User: What is the target?

Model: It is a Fic/DOC family protein from Ruminococcus, possibly a single domain of it. The site is a largely helical surface with adjoining loops.

User: Here are the sequences.

Target: MSSTSLHRTLFGDLYDWAGCLRTINISKKGTVFCDHSELERLGTLKFKRLAAQNFLCGLSDAEFLDETAELYHELNMLHPFREGNGRTLRLFITLLTRNAGRDIDFAKCGTDMLIIAAIKAAQGDLSMLRDVFGEMISPSM

Starting minibinder, 68 residues: MSKEELIKLRFKFLRLAYEIVFGPDRIKNKEEAKKKTRELIELFDKAGDKEFAEEAKELLKIVEELED

Computed backbone of the complex, before any changes:
Amino acid sequence: MSSTSLHRTLFGDLYDWAGCLRTINISKKGTVFCDHSELERLGTLKFKRLAAQNFLCGLSDAEFLDETAELYHELNMLHPFREGNGRTLRLFITLLTRNAGRDIDFAKCGTDMLIIAAIKAAQGDLSMLRDVFGEMISPSM
Amino acid sequence: MSKEELIKLRFKFLRLAYEIVFGPDRIKNKEEAKKKTRELIELFDKAGDKEFAEEAKELLKIVEELED
Repeated sequence: MSSTSLHRTLFGDLYDWAGCLRTINISKKGTVFCDHSELERLGTLKFKRLAAQNFLCGLSDAEFLDETAELYHELNMLHPFREGNGRTLRLFITLLTRNAGRDIDFAKCGTDMLIIAAIKAAQGDLSMLRDVFGEMISPSM
Repeated sequence: MSKEELIKLRFKFLRLAYEIVFGPDRIKNKEEAKKKTRELIELFDKAGDKEFAEEAKELLKIVEELED
């Protein structure tokens, strides 16, 4: 694969992330042009489901890792602007993790790596995000 | 504070933190969010829950940085 193809693949990942935001709006076409209030409604439903899951308490280590990475991805997709909101999302995940009797250290992963992992998750490949969360949630080295 | 009361307080905190991220009130009422967060800091301090008191302080920093 040429360097041009690699560069296009990287930009394609960023473009697909923006496309996922459009996909959210498009898949709610009758409600897509309803704006942020529909996103807030979907976020409220997600919180209710999280509460019904007992805030991910009582899970095995592997289950908690998978659920937390997936939750991060889902909440990130509902919140299209990363500036400022990324810190709040990370804080919420930290609170959830500590409430479940575990710990998370976002400093174990570079900000760029988490962003790239989130972009790949938006393309349907959560493997990198799970690996990143595995390093951040795992017991300290 | 009883263990049951502490669990309810942690749930209230999780709900507030989530609403600040995804709820309509985050943008509309910054001062109310600050008031609720300061209240949580005090309650967690009184309960001796240092971890959640520190997290509530971090949440307050985020709320103070929100634009009206």

How do they meet?

Model: Binder helices 1 and 3 lie against a patch that includes target F47, F55, L75, L91, F92 and L95, bordered by R87 and R98. All structures and changes in binding here are computed, and no measurement confirms them. Each variant is compared with the parent sequence, the best design so far, and its edit carries forward only where I say so.

User: What does R to L at position 10 of the binder do?

Model: The variant is predicted to bind far worse. Binder R10, in helix 1, only grazes target N99, and with leucine the binder has no reliable placement. So light a contact does not explain the loss.

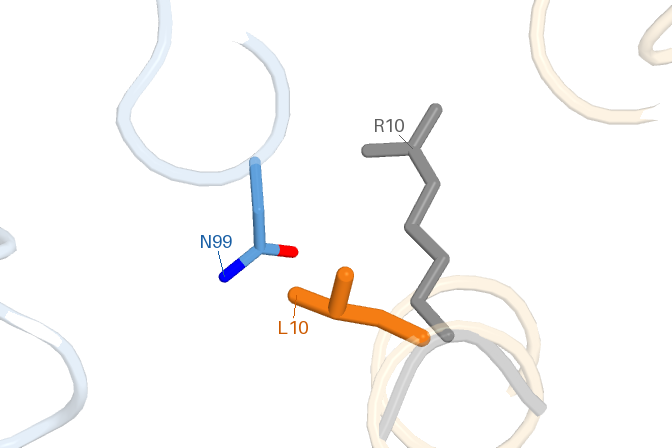
R to L at position 10 near target N99, overlaid on the parent's pose, with the old side chain gray, the new one orange and the target blue. These views use one predicted model apiece and draw its polar contacts as dashes; the text follows the consensus of the predictions, so the two can differ.

User: And I to K at position 20?

Model: Predicted binding is greatly reduced. Binder I20, in helix 1, rests against target T88, while the lysine variant finds no convincing pose. A flexible, charged side chain probably replaces that compact nonpolar contact poorly.

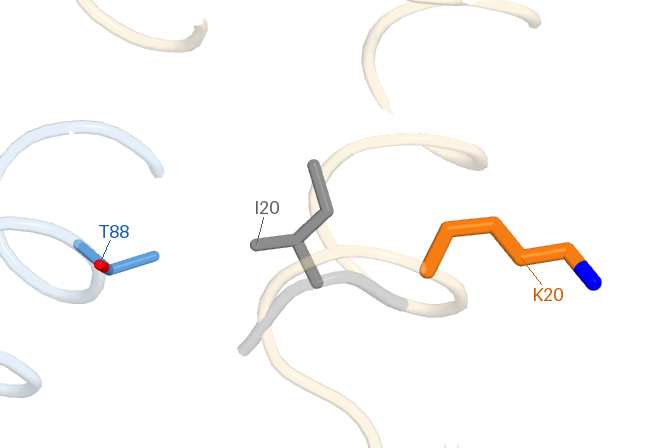
I to K at position 20 near target T88, overlaid on the parent's pose.

User: What about Y to I at position 18?

Model: It is disfavored by the calculation. From helix 1, Y18 hydrogen-bonds to the backbone of target G43 and nestles against that residue, F47, L75 and F92. Isoleucine leaves the pose uncertain, plausibly because it lacks both the ring's reach and its hydroxyl.

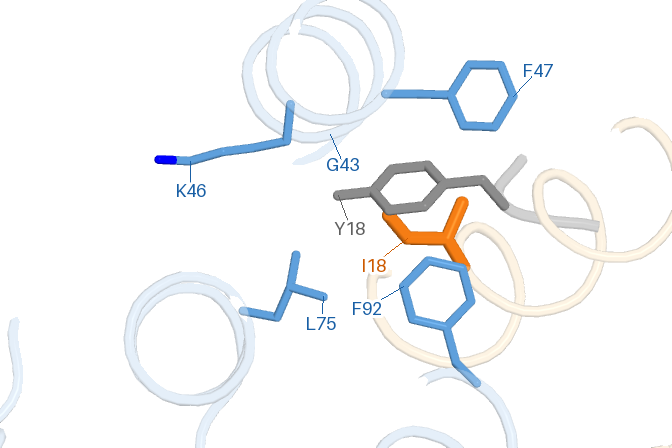
Y to I at position 18, with target G43, F47, L75 and F92.

User: F to R at position 13?

Model: This comes out far behind in the prediction. Binder F13, in helix 1, covers target L95, and no dependable complex emerges with arginine. A charge is likely a poor partner for that leucine.

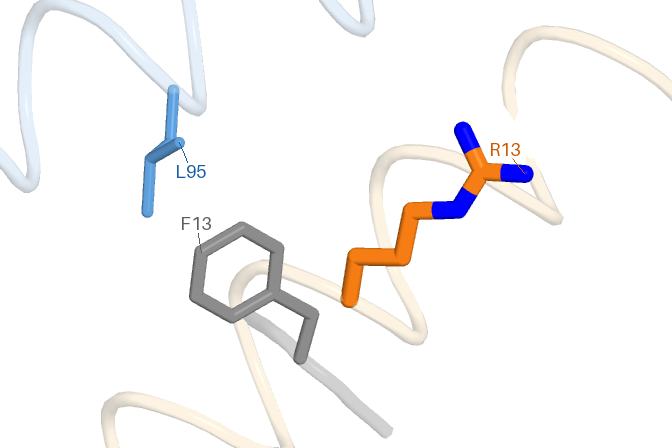
F to R at position 13 near target L95, overlaid on the parent's pose.

User: How does R to V at position 15 fare?

Model: It is predicted to bind worse. Binder R15, also in helix 1, lies against target F47, as arginine's long stem and flat tip often do with rings. Valine may be too short for this, and the pose becomes doubtful.

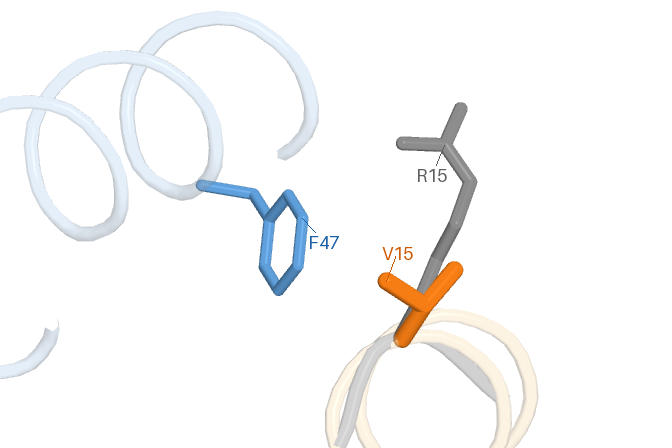
R to V at position 15 near target F47, overlaid on the parent's pose.

User: R to Y at position 26?

Model: Predicted binding is about the same. Neither side chain in this binder loop keeps hold of the target. The pose shifts and binder L14 picks up target F92, with no net benefit.

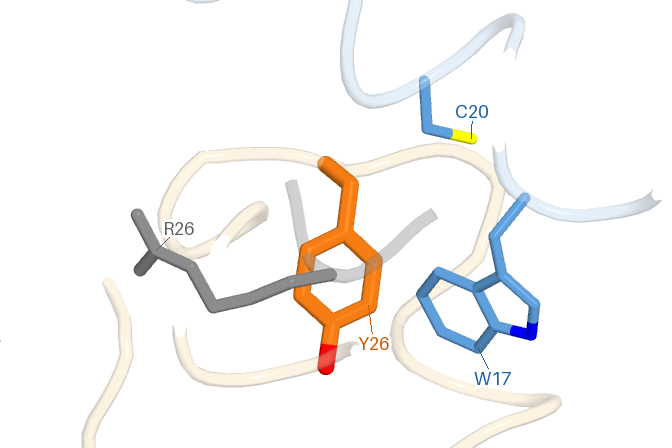
R to Y at position 26, with target W17 and C20 and the parent overlaid on the new pose.

User: What happens with L to E at position 14?

Model: The calculation strongly disfavors it. Binder L14, in helix 1, sits among target F55, L95 and N99, and glutamate yields no trustworthy pose. Burying a carboxylate in such nonpolar surroundings is probably costly.

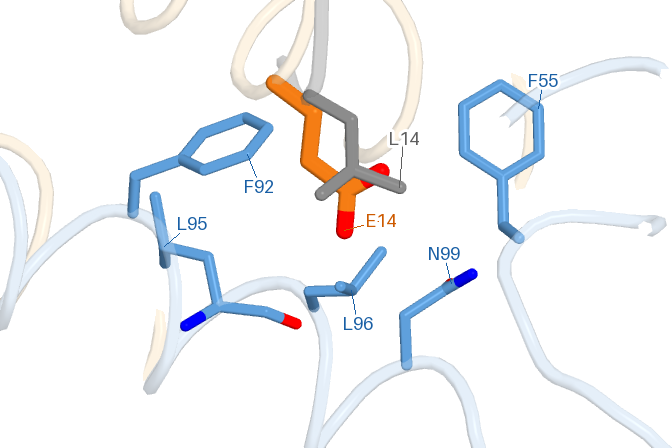
L to E at position 14, with target F55, L95 and N99.

User: And I to Q at position 62?

Model: It comes out behind in the prediction. Binder I62, in helix 3, leans on target R87, T88 and L91. With glutamine the placement is unsure, suggesting that this spot prefers a nonpolar side chain.

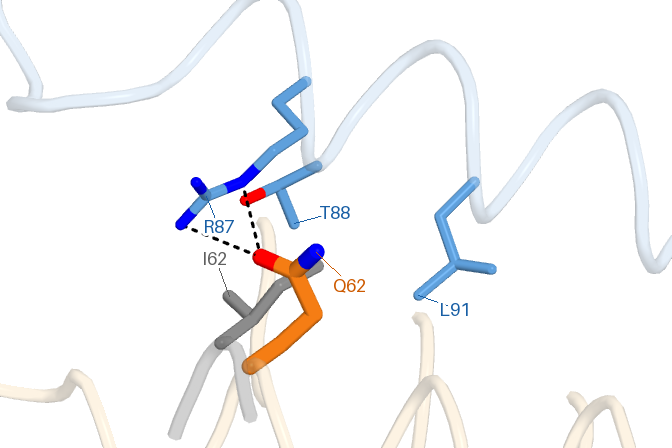
I to Q at position 62, with target R87, T88 and L91.

User: V to L at position 21?

Model: Predicted binding is improved, and this variant becomes the parent sequence. In helix 1, V21 touches target T88 and makes a backbone hydrogen bond to H79. L21 gives up that bond but reaches target L91 and F92 as well as T88. The pose shifts, bringing binder F22 against target L89 and F92, so fuller nonpolar packing may account for the gain.

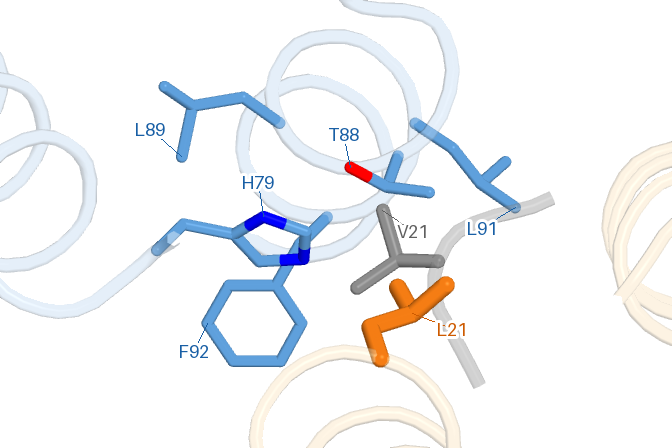
V to L at position 21, with target H79, T88, L91 and F92.

User: What about F to Y at position 52?

Model: The prediction is essentially level. Binder F52, in helix 3, lies against target R98 and N99. In a shifted pose, tyrosine instead hydrogen-bonds to the N99 backbone, apparently an even trade.

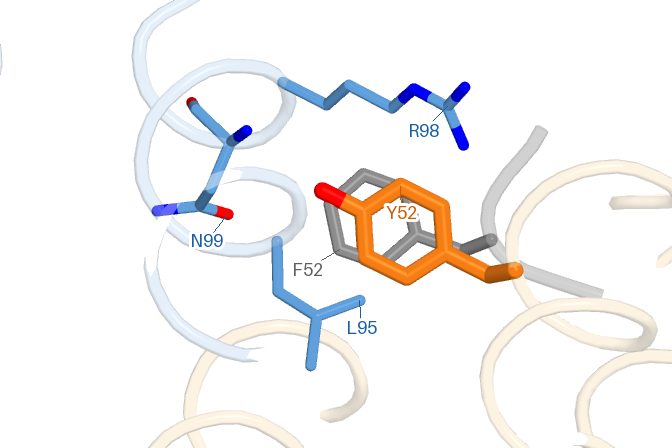
F to Y at position 52, with target L95, R98 and N99.

User: L to T at position 14?

Model: The variant is predicted to bind worse. No well-defined pose replaces leucine's fit against target F55, L95 and N99. Threonine is smaller and partly polar, so it may leave the space underfilled.

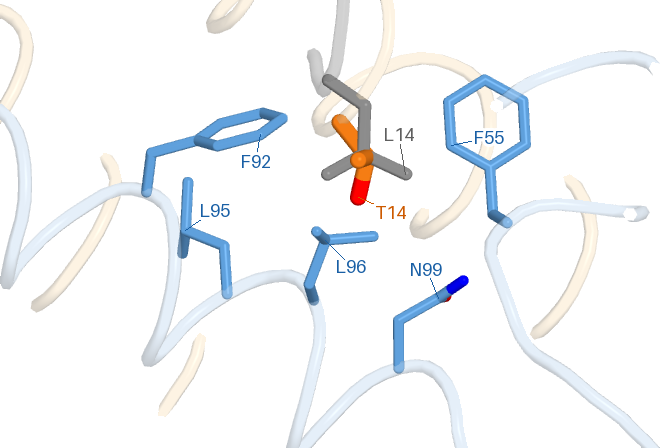
L to T at position 14, with target F55, L95 and N99.

User: How about A to M at position 17?

Model: Predicted binding is reduced. Binder A17, in helix 1, just brushes target F92 and L95, and methionine leaves the arrangement unresolved. There may be little room for a longer side chain.

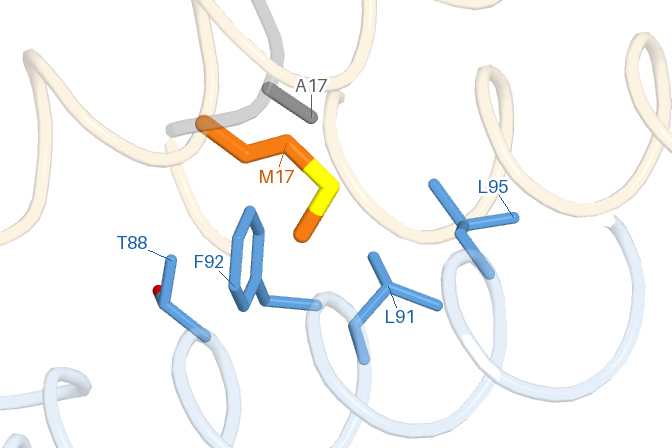
A to M at position 17, with target T88, L91, F92 and L95.

User: L to F at position 14?

Model: It is disfavored by the calculation. Phenylalanine is nonpolar like the leucine that meets target F55, L95 and N99, yet it gives no credible pose. The ring is perhaps too bulky or rigid.

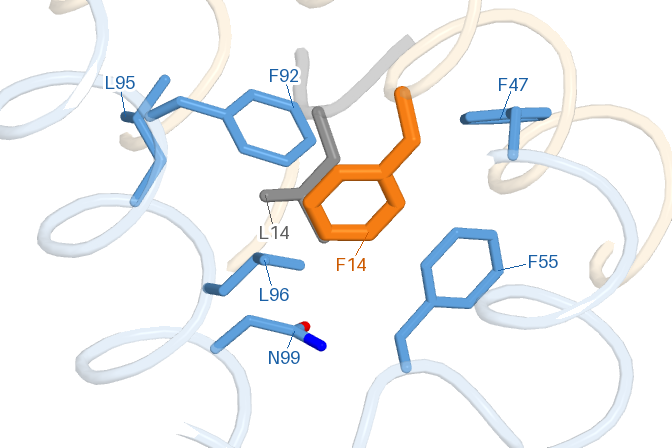
L to F at position 14, with target F55, F92, L95 and N99.

User: R to Q at position 10?

Model: This comes out behind in the prediction. Glutamine skims target N99 as arginine does, but the pose moves. Binder L14 trades target F55 for F92, and binder F22 loses L89 and F92, while binder F52 and E55 gain L95 and L91, respectively. Both edits at position 10 remove a positive charge, which may matter, though the local contacts do not show why.

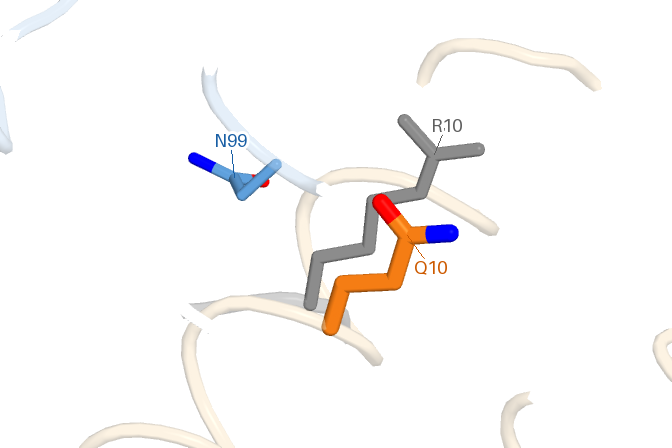
R to Q at position 10, with target N99.

User: What does E to K at position 19 do?

Model: It is predicted to bind far better and becomes the parent sequence. Neither residue at this helix 1 position has a lasting target contact, and the only addition is binder R15 meeting target F55. Reversing the charge might act through longer-range electrostatics, but the contacts do not explain so large a gain.

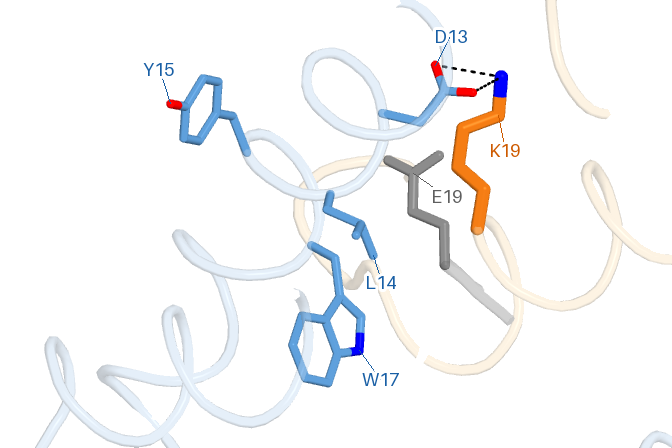
E to K at position 19, with target D13, L14, Y15 and W17.

User: G to F at position 23?

Model: Predicted binding is reduced. Binder G23, in a loop, has no stable contact, whereas phenylalanine meets target L39, E40, G43 and L78, and binder R26 forms a salt bridge with E40. However, the pose shifts, parting binder R15 from target F55 and binder L59 from target L91. Those losses, or the loss of glycine's flexibility, may outweigh the additions.

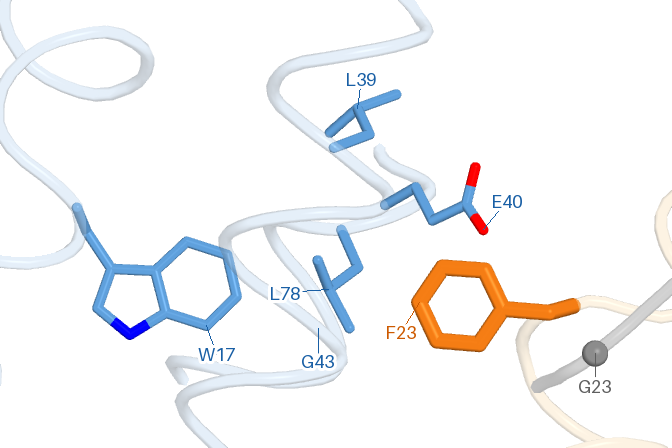
G to F at position 23, with target L39, E40, G43 and L78.

User: R to K at position 26?

Model: The calculation shows no real difference. The positive charge stays, and neither residue engages the target consistently.

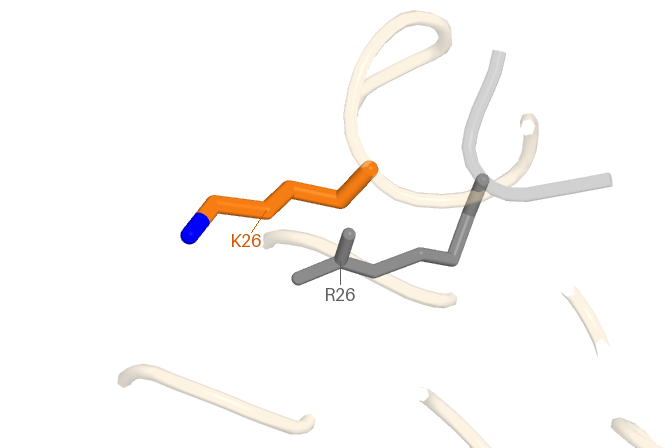
R to K at position 26, with the parent overlaid on the new pose and no target residue close enough to draw.

User: L to I at position 14?

Model: It is favored by the calculation and becomes the parent sequence. Isoleucine keeps target F55 and N99 and exchanges L95 for F92 and L96, while binder F52 takes up L95. Binder R26 also comes near the like-charged target R82. Since glutamate, threonine and phenylalanine all fall behind, position 14 seems to need a nonpolar side chain of leucine's size, with isoleucine's branching fitting better.

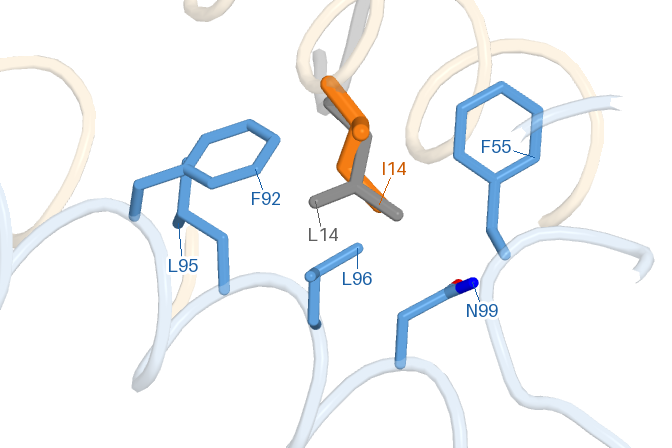
L to I at position 14, with target F55, F92, L95, L96 and N99.

User: And R to K at position 26 in this parent sequence?

Model: Predicted binding is practically unchanged. Lysine avoids the close approach to target R82, and binder E51 now touches target R98, but neither brings a clear advantage. R26 stays.

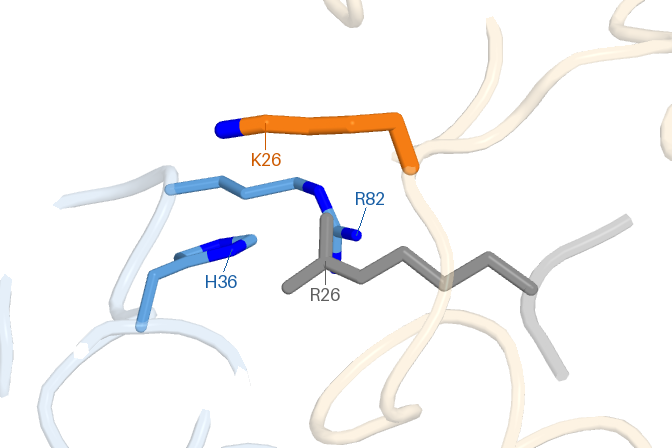
R to K at position 26, with target H36 and R82 and the parent overlaid on the new pose.

User: Which design is best overall?

Model: The best combines V to L at position 21, E to K at position 19 and L to I at position 14. It is predicted to bind far better than the start, with a confidently modelled interface. In this model, binder L21 touches target T88 and makes a backbone hydrogen bond to target R82.

Final binder: MSKEELIKLRFKFIRLAYKILFGPDRIKNKEEAKKKTRELIELFDKAGDKEFAEEAKELLKIVEELED

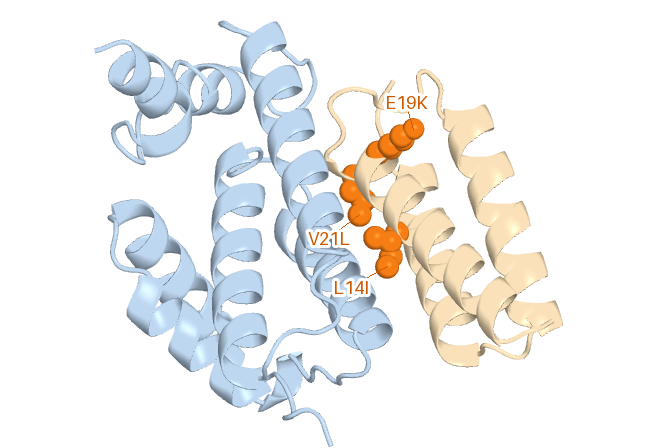
The final complex, with the target pale blue, the binder pale orange and side chains that differ from the start as orange spheres.

User: What does this target want from a binder?

Model: The predictions favor a closely fitted nonpolar face on helix 1. That means isoleucine at 14 against target F55, F92 and L96, phenylalanine at 13 over L95, and tyrosine at 18 reaching the G43 backbone. They also favor a small residue at 17, isoleucine at 20 and leucine at 21, beside F22, which covers target L75, L89 and F92. Arginine is preferred at 10 and 15, and lysine over glutamate at 19.

On helix 3, the predictions favor nonpolar I62 against target R87 and T88, and accept either phenylalanine or tyrosine at 52. Binder E55 pairs with target R98, and E58 and E65 with R87, though no edit tests those salt bridges. Position 26 tolerates the replacements tried.

The calculations argue against charge at 13, 14 or 20, polar replacements at 14 or 62, and extra bulk at 14, 17 or 23, even when that bulk adds contacts.